# Design review: a nanobody against acylphosphatase

The target is acylphosphatase from unclassified Elusimicrobiota.

Target sequence, possibly one domain of the protein: MMRLKLRISGSVQGVGYRFFMQGLARRQDLTGWVRNCSNGDVETEAQGQKERLEDFILQLEKGHPWAQVSKIMREPLPEKILEKGFEIRF

Starting nanobody, numbered sequentially rather than by an antibody scheme: QVQLQESGGGLVQAGGSLRLSCAASGQTSSITHVGWFRQAPGKEREFVALIELRGGFTYYADSVQGRFTISRDNAETTVYLQMNSLKPEDTAVYYCAAKARLTSDPNKRLSYWGQGTQVTVSS

This is the structural model for those sequences.
Amino acid sequence: MMRLKLRISGSVQGVGYRFFMQGLARRQDLTGWVRNCSNGDVETEAQGQKERLEDFILQLEKGHPWAQVSKIMREPLPEKILEKGFEIRF
Amino acid sequence: QVQLQESGGGLVQAGGSLRLSCAASGQTSSITHVGWFRQAPGKEREFVALIELRGGFTYYADSVQGRFTISRDNAETTVYLQMNSLKPEDTAVYYCAAKARLTSDPNKRLSYWGQGTQVTVSS
Repeated sequence: MMRLKLRISGSVQGVGYRFFMQGLARRQDLTGWVRNCSNGDVETEAQGQKERLEDFILQLEKGHPWAQVSKIMREPLPEKILEKGFEIRF
Repeated sequence: QVQLQESGGGLVQAGGSLRLSCAASGQTSSITHVGWFRQAPGKEREFVALIELRGGFTYYADSVQGRFTISRDNAETTVYLQMNSLKPEDTAVYYCAAKARLTSDPNKRLSYWGQGTQVTVSS
């Protein structure tokens, strides 16, 4: 069980990327949240099993047909106890 | 080369239902994803729903979650958008879009768009 902060750069807003991410995270049993940043990036914190997080990152990079991801930055974070769900923040 | 034709738009009262169809023709076996987008007057085009054809996974915009369902005919190249509990804010031109692999380079994907179909929801 681990938690990551991800910052996703590229052409990633306006194409349903947050909803794609929420659906993907729920299928991988990840908890956390995602939001659009004012500079055009998408930011997320995701928590779950290490192998599932690695699959999640791969799909964030390559899995959305109308997004163009140029960079994903990651930062390890402390786990959150009792977190449930994966929510879109506005 | 893929061509997309939307149908099923029209005028409906709030609370009603419509089913949009997106018929694909041409090199349809190369299609990997089909999506629905919409554009209201004076607004940017926005995502509505997406289906990944290989795995059958579906994704929805927050504003339509639980009301709209994207699906496909297993034997055919038609993708549907079932729209239930329609609201006046759902009024827009709805566009079908497809992503297809290029035969000469399967790592490249091309986007194709339909011409759009008008959905008008009256109160």

All structures and binding outcomes here are computational estimates, and none has been measured.

## Step 1: V34I+G35E+F57L

The nanobody carrying V34I+G35E+F57L is predicted to bind worse than the starting design, which remains the parent sequence. In the parent, V34 and G35 of CDR1 only graze target W66, while F57 of CDR2 rests against target R27. The variant has no reliable placement on the target, so its contacts are unknown. A charged glutamate beside the target's tryptophan is a plausible cause, but it is not tested alone.

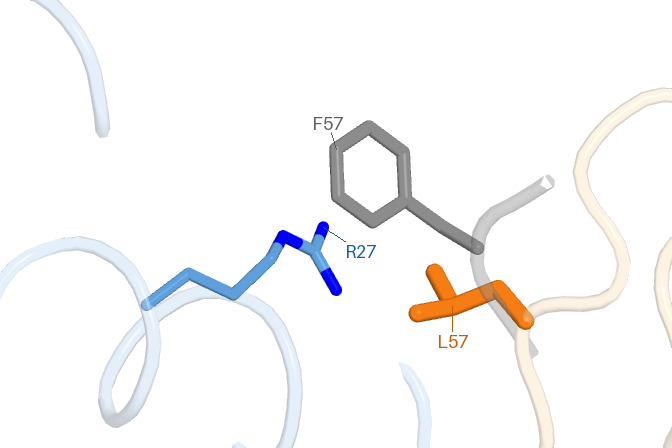
F57L beside target R27, with the old side chain in gray, the new one in orange and the target in blue. Only one of the repeated predictions is pictured each time, with dashes for its possible hydrogen bonds; the text counts only contacts that most of the models share.

## Step 2: F57W+A97W+S111I

With F57W+A97W+S111I, the modelled interaction gets weaker, and the mutations are dropped. The parent's CDR3 meets target W66 through packing by A97 and a hydrogen bond from S111, while its F57 lies against target R27. Isoleucine has no hydroxyl for that bond, and a tryptophan may not fit where alanine sits. These explanations remain inferences, since the variant cannot be positioned with confidence.

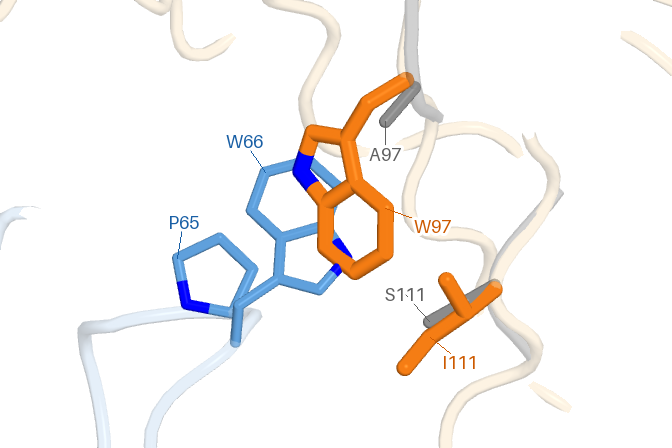
A97W and S111I near target P65 and W66, with the variant laid onto the parent's pose.

## Step 3: L50S+F57W+Y59W

L50S+F57W+Y59W is predicted to bind better and becomes the parent sequence. The biggest change in contacts is at binder position 59. The old tyrosine packs against target F20, G23 and R27 and hydrogen-bonds to R27. The tryptophan instead lies against target G16, F19, F20, H64 and P65, with hydrogen bonds to H64 and the backbone of V15. Its larger ring system appears well suited to bridging the target's helix and neighboring loops.

At binder position 50, leucine packs against target P65 and W66, whereas serine gives up P65 and adds a hydrogen bond to its packing on W66. Binder W57 keeps the contact with target R27, and framework F47 now also reaches target W66. The gain belongs to the mutations as a set.

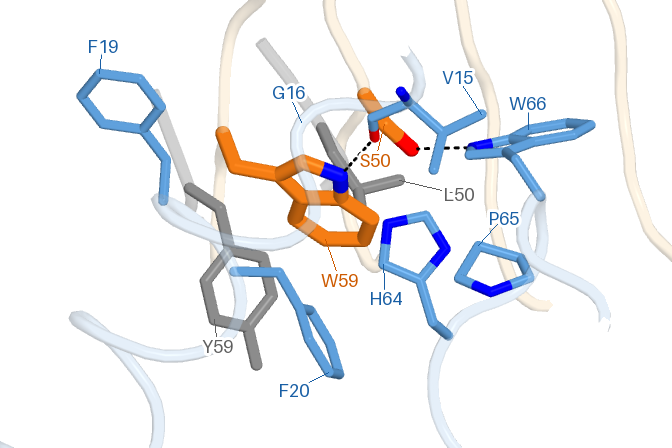
Y59W and L50S among target V15, G16, F19, F20, H64, P65 and W66.

## Step 4: V34L+G35E+A98N+R109Y

Predicted binding is far worse with V34L+G35E+A98N+R109Y, so the parent sequence stands. Binder V34, G35 and A98 are all at the fringe of target W66, and binder R109 hydrogen-bonds to the backbone of target K62. No dependable complex emerges for the variant. Enlarging several residues near W66, one with a charge, may disturb the fit, although the change at 109 could also contribute.

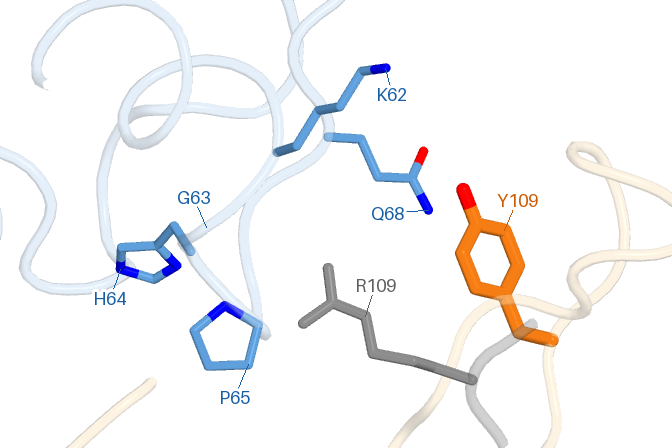
R109Y near target K62, G63, H64, P65 and Q68, superimposed on the parent's pose.

## Step 5: G35Y+A97F+K99V

G35Y+A97F+K99V makes the modelled interaction much weaker and is not kept. In the parent, G35 brushes target W66, A97 packs against it, and K99 lies along both target P65 and W66. The variant's binding position is unresolved. The new aromatic rings may compete for the space W66 needs, and valine lacks the reach of lysine's long aliphatic chain.

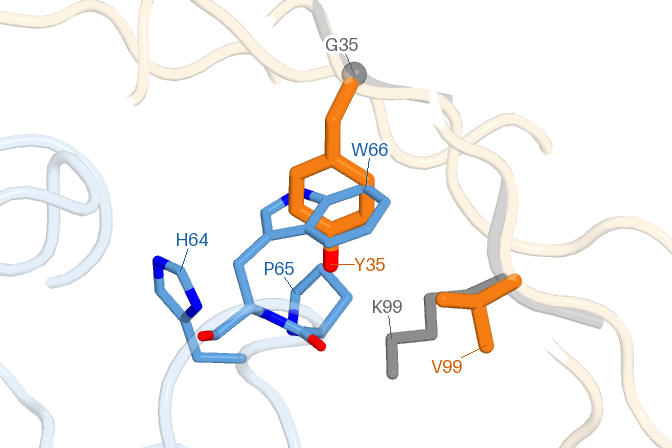
G35Y and K99V near target H64, P65 and W66, overlaid on the parent's pose.

## Step 6: G35R+S50G+R109L

The G35R+S50G+R109L variant is predicted to bind far worse and is set aside. It removes the binder's S50 hydroxyl, which bonds to target W66, and its R109 side chain, at a position that bonds to the target K62 backbone. It also puts a long, charged residue where glycine just touches W66. With no trustworthy model of the complex, lost bonds cannot be separated from possible crowding.

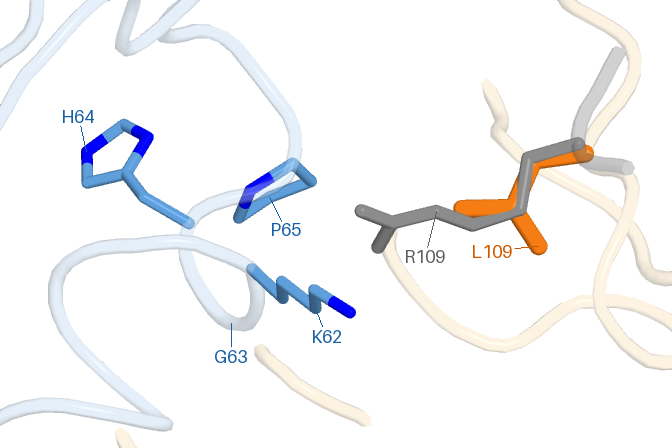
R109L near target K62, G63, H64 and P65, shown in the parent's pose.

## Step 7: V34K+G35L+R109L

After V34K+G35L+R109L, the modelled interaction is again much weaker, leaving the parent sequence unchanged. The replaced residues make glancing contact with target W66 (V34 and G35) or bond to the target K62 backbone (R109), and their replacements cannot be placed reliably. Acidic, basic, aromatic and aliphatic residues at binder position 35 have now all accompanied losses, which suggests a problem of space more than of charge.

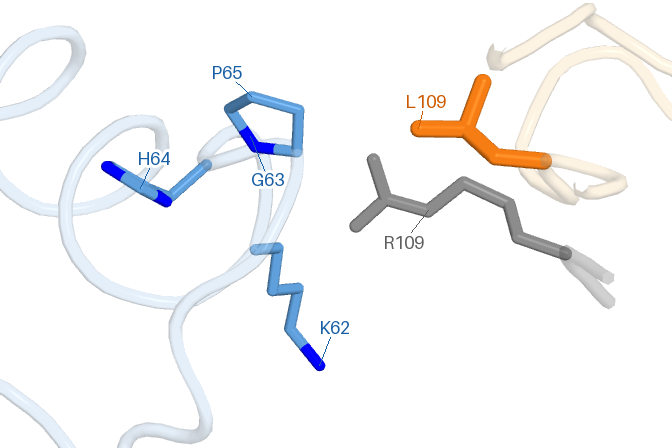
R109L with target K62, G63, H64 and P65.

## Step 8: E52D+W57N+W59Y

E52D+W57N+W59Y is predicted to bind worse and is not carried forward. Binder Y59 packs against target G16, H64, P65 and W66, but lacks the tryptophan's contacts with target F19 and F20 and its hydrogen bonds to V15 and H64. The short binder N57 hardly reaches target R27, and position 52 has no consistent contact before or after. Reduced coverage of the target helix is a likely explanation, along with the missing bonds.

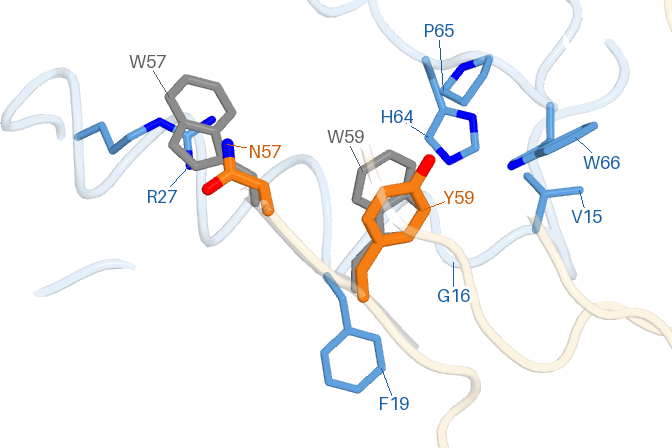
W59Y and W57N with target V15, G16, F19, R27, H64, P65 and W66.

## Step 9: S30T+D105N+R109K+S111T

With S30T+D105N+R109K+S111T, the modelled interaction gets stronger, and all four mutations enter the parent sequence. Binder positions 30 and 105 have no lasting target contact in either form. K109 loses the arginine's hydrogen bond to the target K62 backbone, while T111 lightly touches target W66, which S111 does not steadily contact in this parent. The contacts do not explain the gain, but they indicate that the bond to K62 is dispensable.

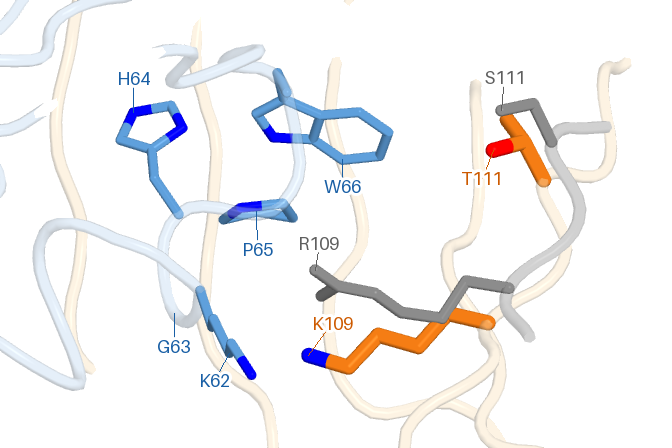
R109K and S111T with target K62, G63, H64, P65 and W66.

## Step 10: H33V+W57Q+W59V

A large drop in predicted binding follows H33V+W57Q+W59V, and the variant is discarded. In the parent, H33 rests on target P65, W57 on target G23 and R27, and W59 spans the patch from target V15 and G16 across F19 and F20 to H64 and P65. No convincing complex is found once these rings are gone. Valine at 59 can neither cover the same area nor form side-chain hydrogen bonds, which probably contributes.

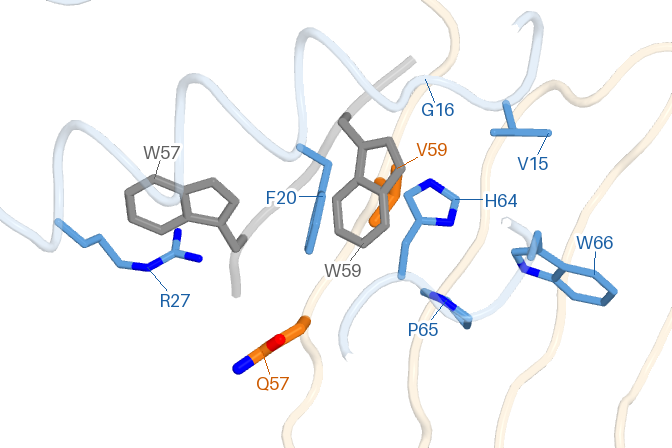
W59V and W57Q with target V15, G16, F20, R27, H64, P65 and W66.

## Step 11: L53I+G55Y

L53I+G55Y is predicted to bind better and is adopted as the parent sequence. Neither CDR2 position makes sustained contact with the target, before or after mutation. Nearby, binder W57 loses its packing against target G23 while keeping R27. An effect on loop shape is possible, but the contacts leave the improvement unexplained.

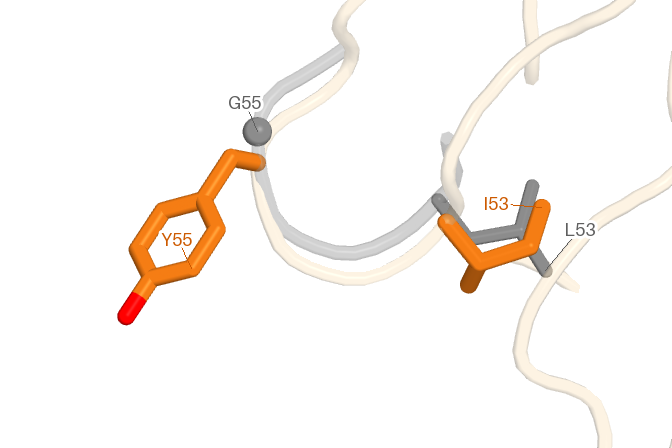
L53I and G55Y, with no target residue close enough to be drawn.

## Step 12: S50Y+K99I

The modelled interaction gets far weaker with S50Y+K99I, so neither mutation is retained. Binder S50 both packs against and hydrogen-bonds to target W66, and binder K99 lies against target P65 and W66. The variant has no well-defined binding position. Tyrosine keeps a hydroxyl but carries it much farther out on a bulky ring, and branched isoleucine may fit less well than flexible lysine.

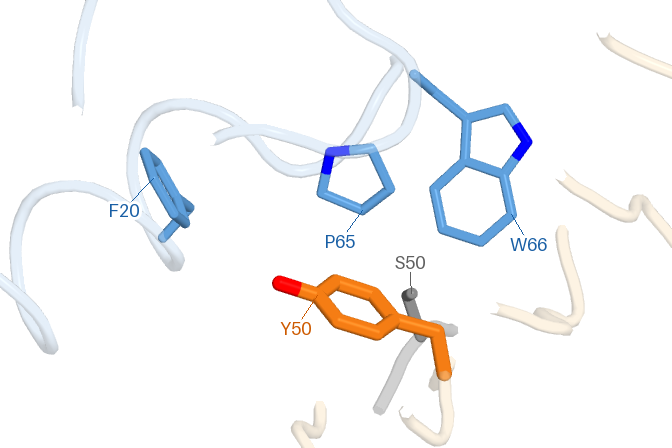
S50Y beside target F20, P65 and W66.

## Step 13: G35R+W59D+A97S+K99Y

G35R+W59D+A97S+K99Y is predicted to bind much worse, and the parent sequence is kept. Binder W59, with its broad packing and bonds to target V15 and H64, gives way to a small acid poorly suited to that largely nonpolar patch. Binder G35, A97 and K99, all adjoining target W66, change at the same time. The new contacts cannot be established, and any of these mutations could be responsible.

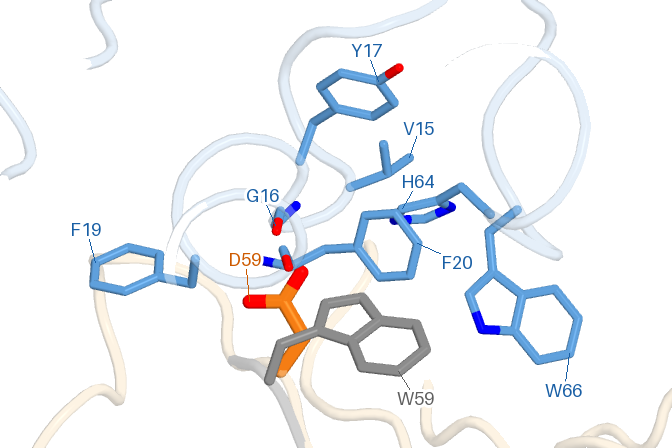
W59D among target V15, G16, Y17, F19, F20, H64 and W66, laid onto the parent's pose.

## Step 14: H33R+G35S

H33R+G35S sharply weakens the modelled interaction and is rejected. The parent's H33 packs against target P65, and its G35 skims target W66; the variant has no credible pose to compare. Arginine may be a poor substitute for a compact ring against proline, or even serine may be too large at position 35. This pair does not distinguish the two.

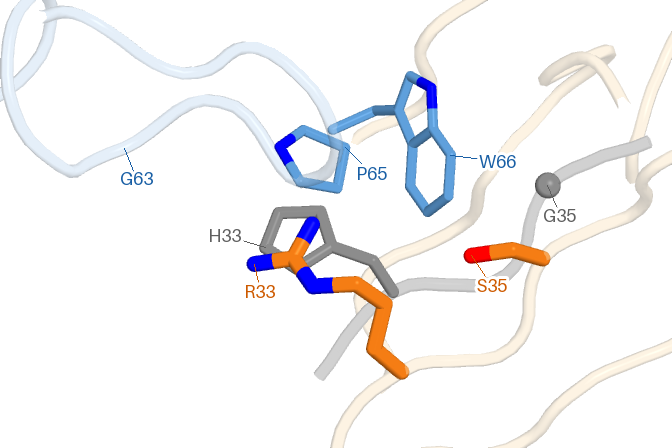
H33R and G35S near target G63, P65 and W66.

## Step 15: T58A+T103V+L110I

Predicted binding improves with T58A+T103V+L110I, which becomes the parent sequence. Two binder threonines, in CDR2 and CDR3, become nonpolar, and a CDR3 leucine becomes its isomer. None of these positions steadily touches the target in either design, so direct contacts offer no explanation. Position 58 lies between binder W57 and W59 and might influence how they are presented.

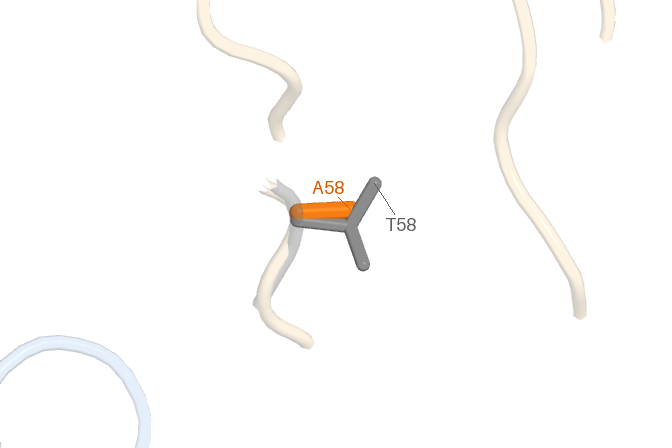
T58A, with no target residue near enough to be shown.

## Step 16: H33F+G35H+A97S+A98R

The H33F+G35H+A97S+A98R variant is predicted to bind far worse and goes no further. In the parent, H33 meets target P65 and A97 meets target W66, with binder G35 and A98 at the edge of that tryptophan. Phenylalanine preserves a ring at 33, but the other mutations add bulk or polarity around W66. That may spoil the fit, though the variant's placement is too uncertain to confirm it.

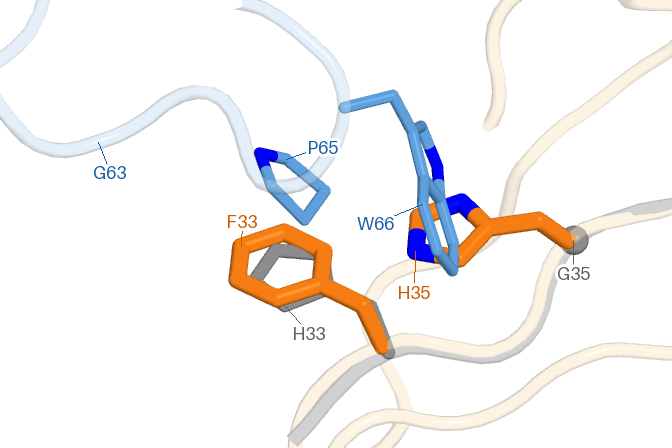
H33F and G35H near target G63, P65 and W66, superimposed on the parent's pose.

## Step 17: S50L+Y55G+W57Y+W59Y

With S50L+Y55G+W57Y+W59Y, the modelled interaction becomes much weaker, and the parent sequence stays. Binder positions 50, 55 and 59 return to their starting residues. L50 packs against target H64, P65 and W66 but lacks serine's hydrogen bond. Y59 keeps target F19 and F20 and bonds to R27, while losing the tryptophan's contacts with target V15, G16, H64 and P65.

Binder Y57 still meets target R27, and position 55 still has no regular contact. Binder F47 loses target W66, although binder T111 gains a hydrogen bond to it. As in step 8, tyrosine at 59 seems able to cover only part of the patch that tryptophan spans.

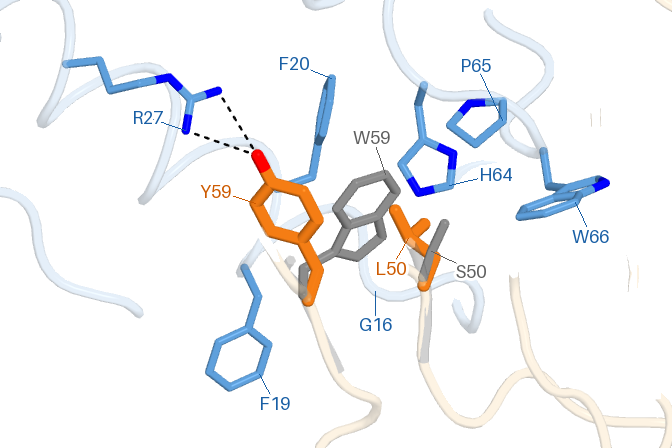
W59Y and S50L with target G16, F19, F20, R27, H64, P65 and W66.

## Step 18: G35R+A97G

G35R+A97G is predicted to bind far worse and is not adopted. It removes the methyl group of binder A97, which packs against target W66, and installs arginine where binder G35 only brushes that residue. The variant yields no reliable complex. Any room freed at 97 apparently fails to compensate for the arginine, or the lost alanine packing is itself costly.

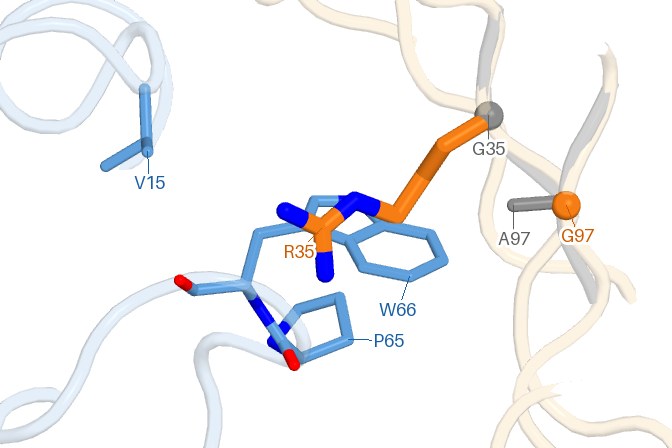
G35R and A97G near target V15, P65 and W66, overlaid on the parent's pose.

## The resulting design

The best design is the parent sequence from step 15, which accumulates the mutations of steps 3, 9, 11 and 15. It is predicted to bind far better than the starting nanobody, and its interface is modelled with confidence.

Final sequence: QVQLQESGGGLVQAGGSLRLSCAASGQTSTITHVGWFRQAPGKEREFVASIEIRYGWAWYADSVQGRFTISRDNAETTVYLQMNSLKPEDTAVYYCAAKARLVSNPNKKITYWGQGTQVTVSS

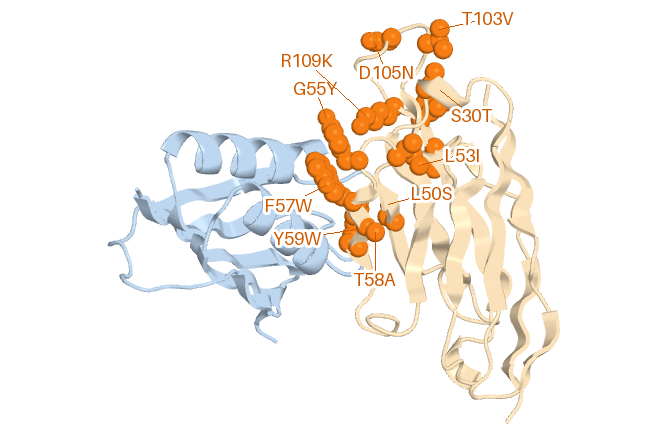
The whole final complex, with the target in pale blue, the binder in pale orange and side chains that differ from the start as orange spheres.

## What this target wants from a binder

The predictions favor a binder that surrounds target P65 and W66 without crowding them. Binder F37, F47 and A97 pack against W66, and the small, polar S50 adds a hydrogen bond. The ring of binder H33 rests on P65, while the long K99 packs against both target residues and bonds to the P65 backbone. Glycine is the safest choice at binder position 35. Every variant altering 33, 35, 97 or 99 is predicted to bind worse, although none of these positions is mutated alone.

At binder position 59, the predictions favor tryptophan, which links target F19 and F20 to the loops bearing V15, G16, H64 and P65 through packing and hydrogen bonds. An aromatic residue at binder position 57 maintains packing against target R27. The framework also contributes: F47 covers target V15 and G16, D62 forms a salt bridge with target R18, and binder D62 and Q65 both lie against target F19.

The models argue against bulk or charge at binder position 35, large rings at 50 or 97, replacing H33 or K99, and shrinking W59. Mostly conservative mutations outside the main contacts accompany further predicted gains, for reasons those contacts do not reveal.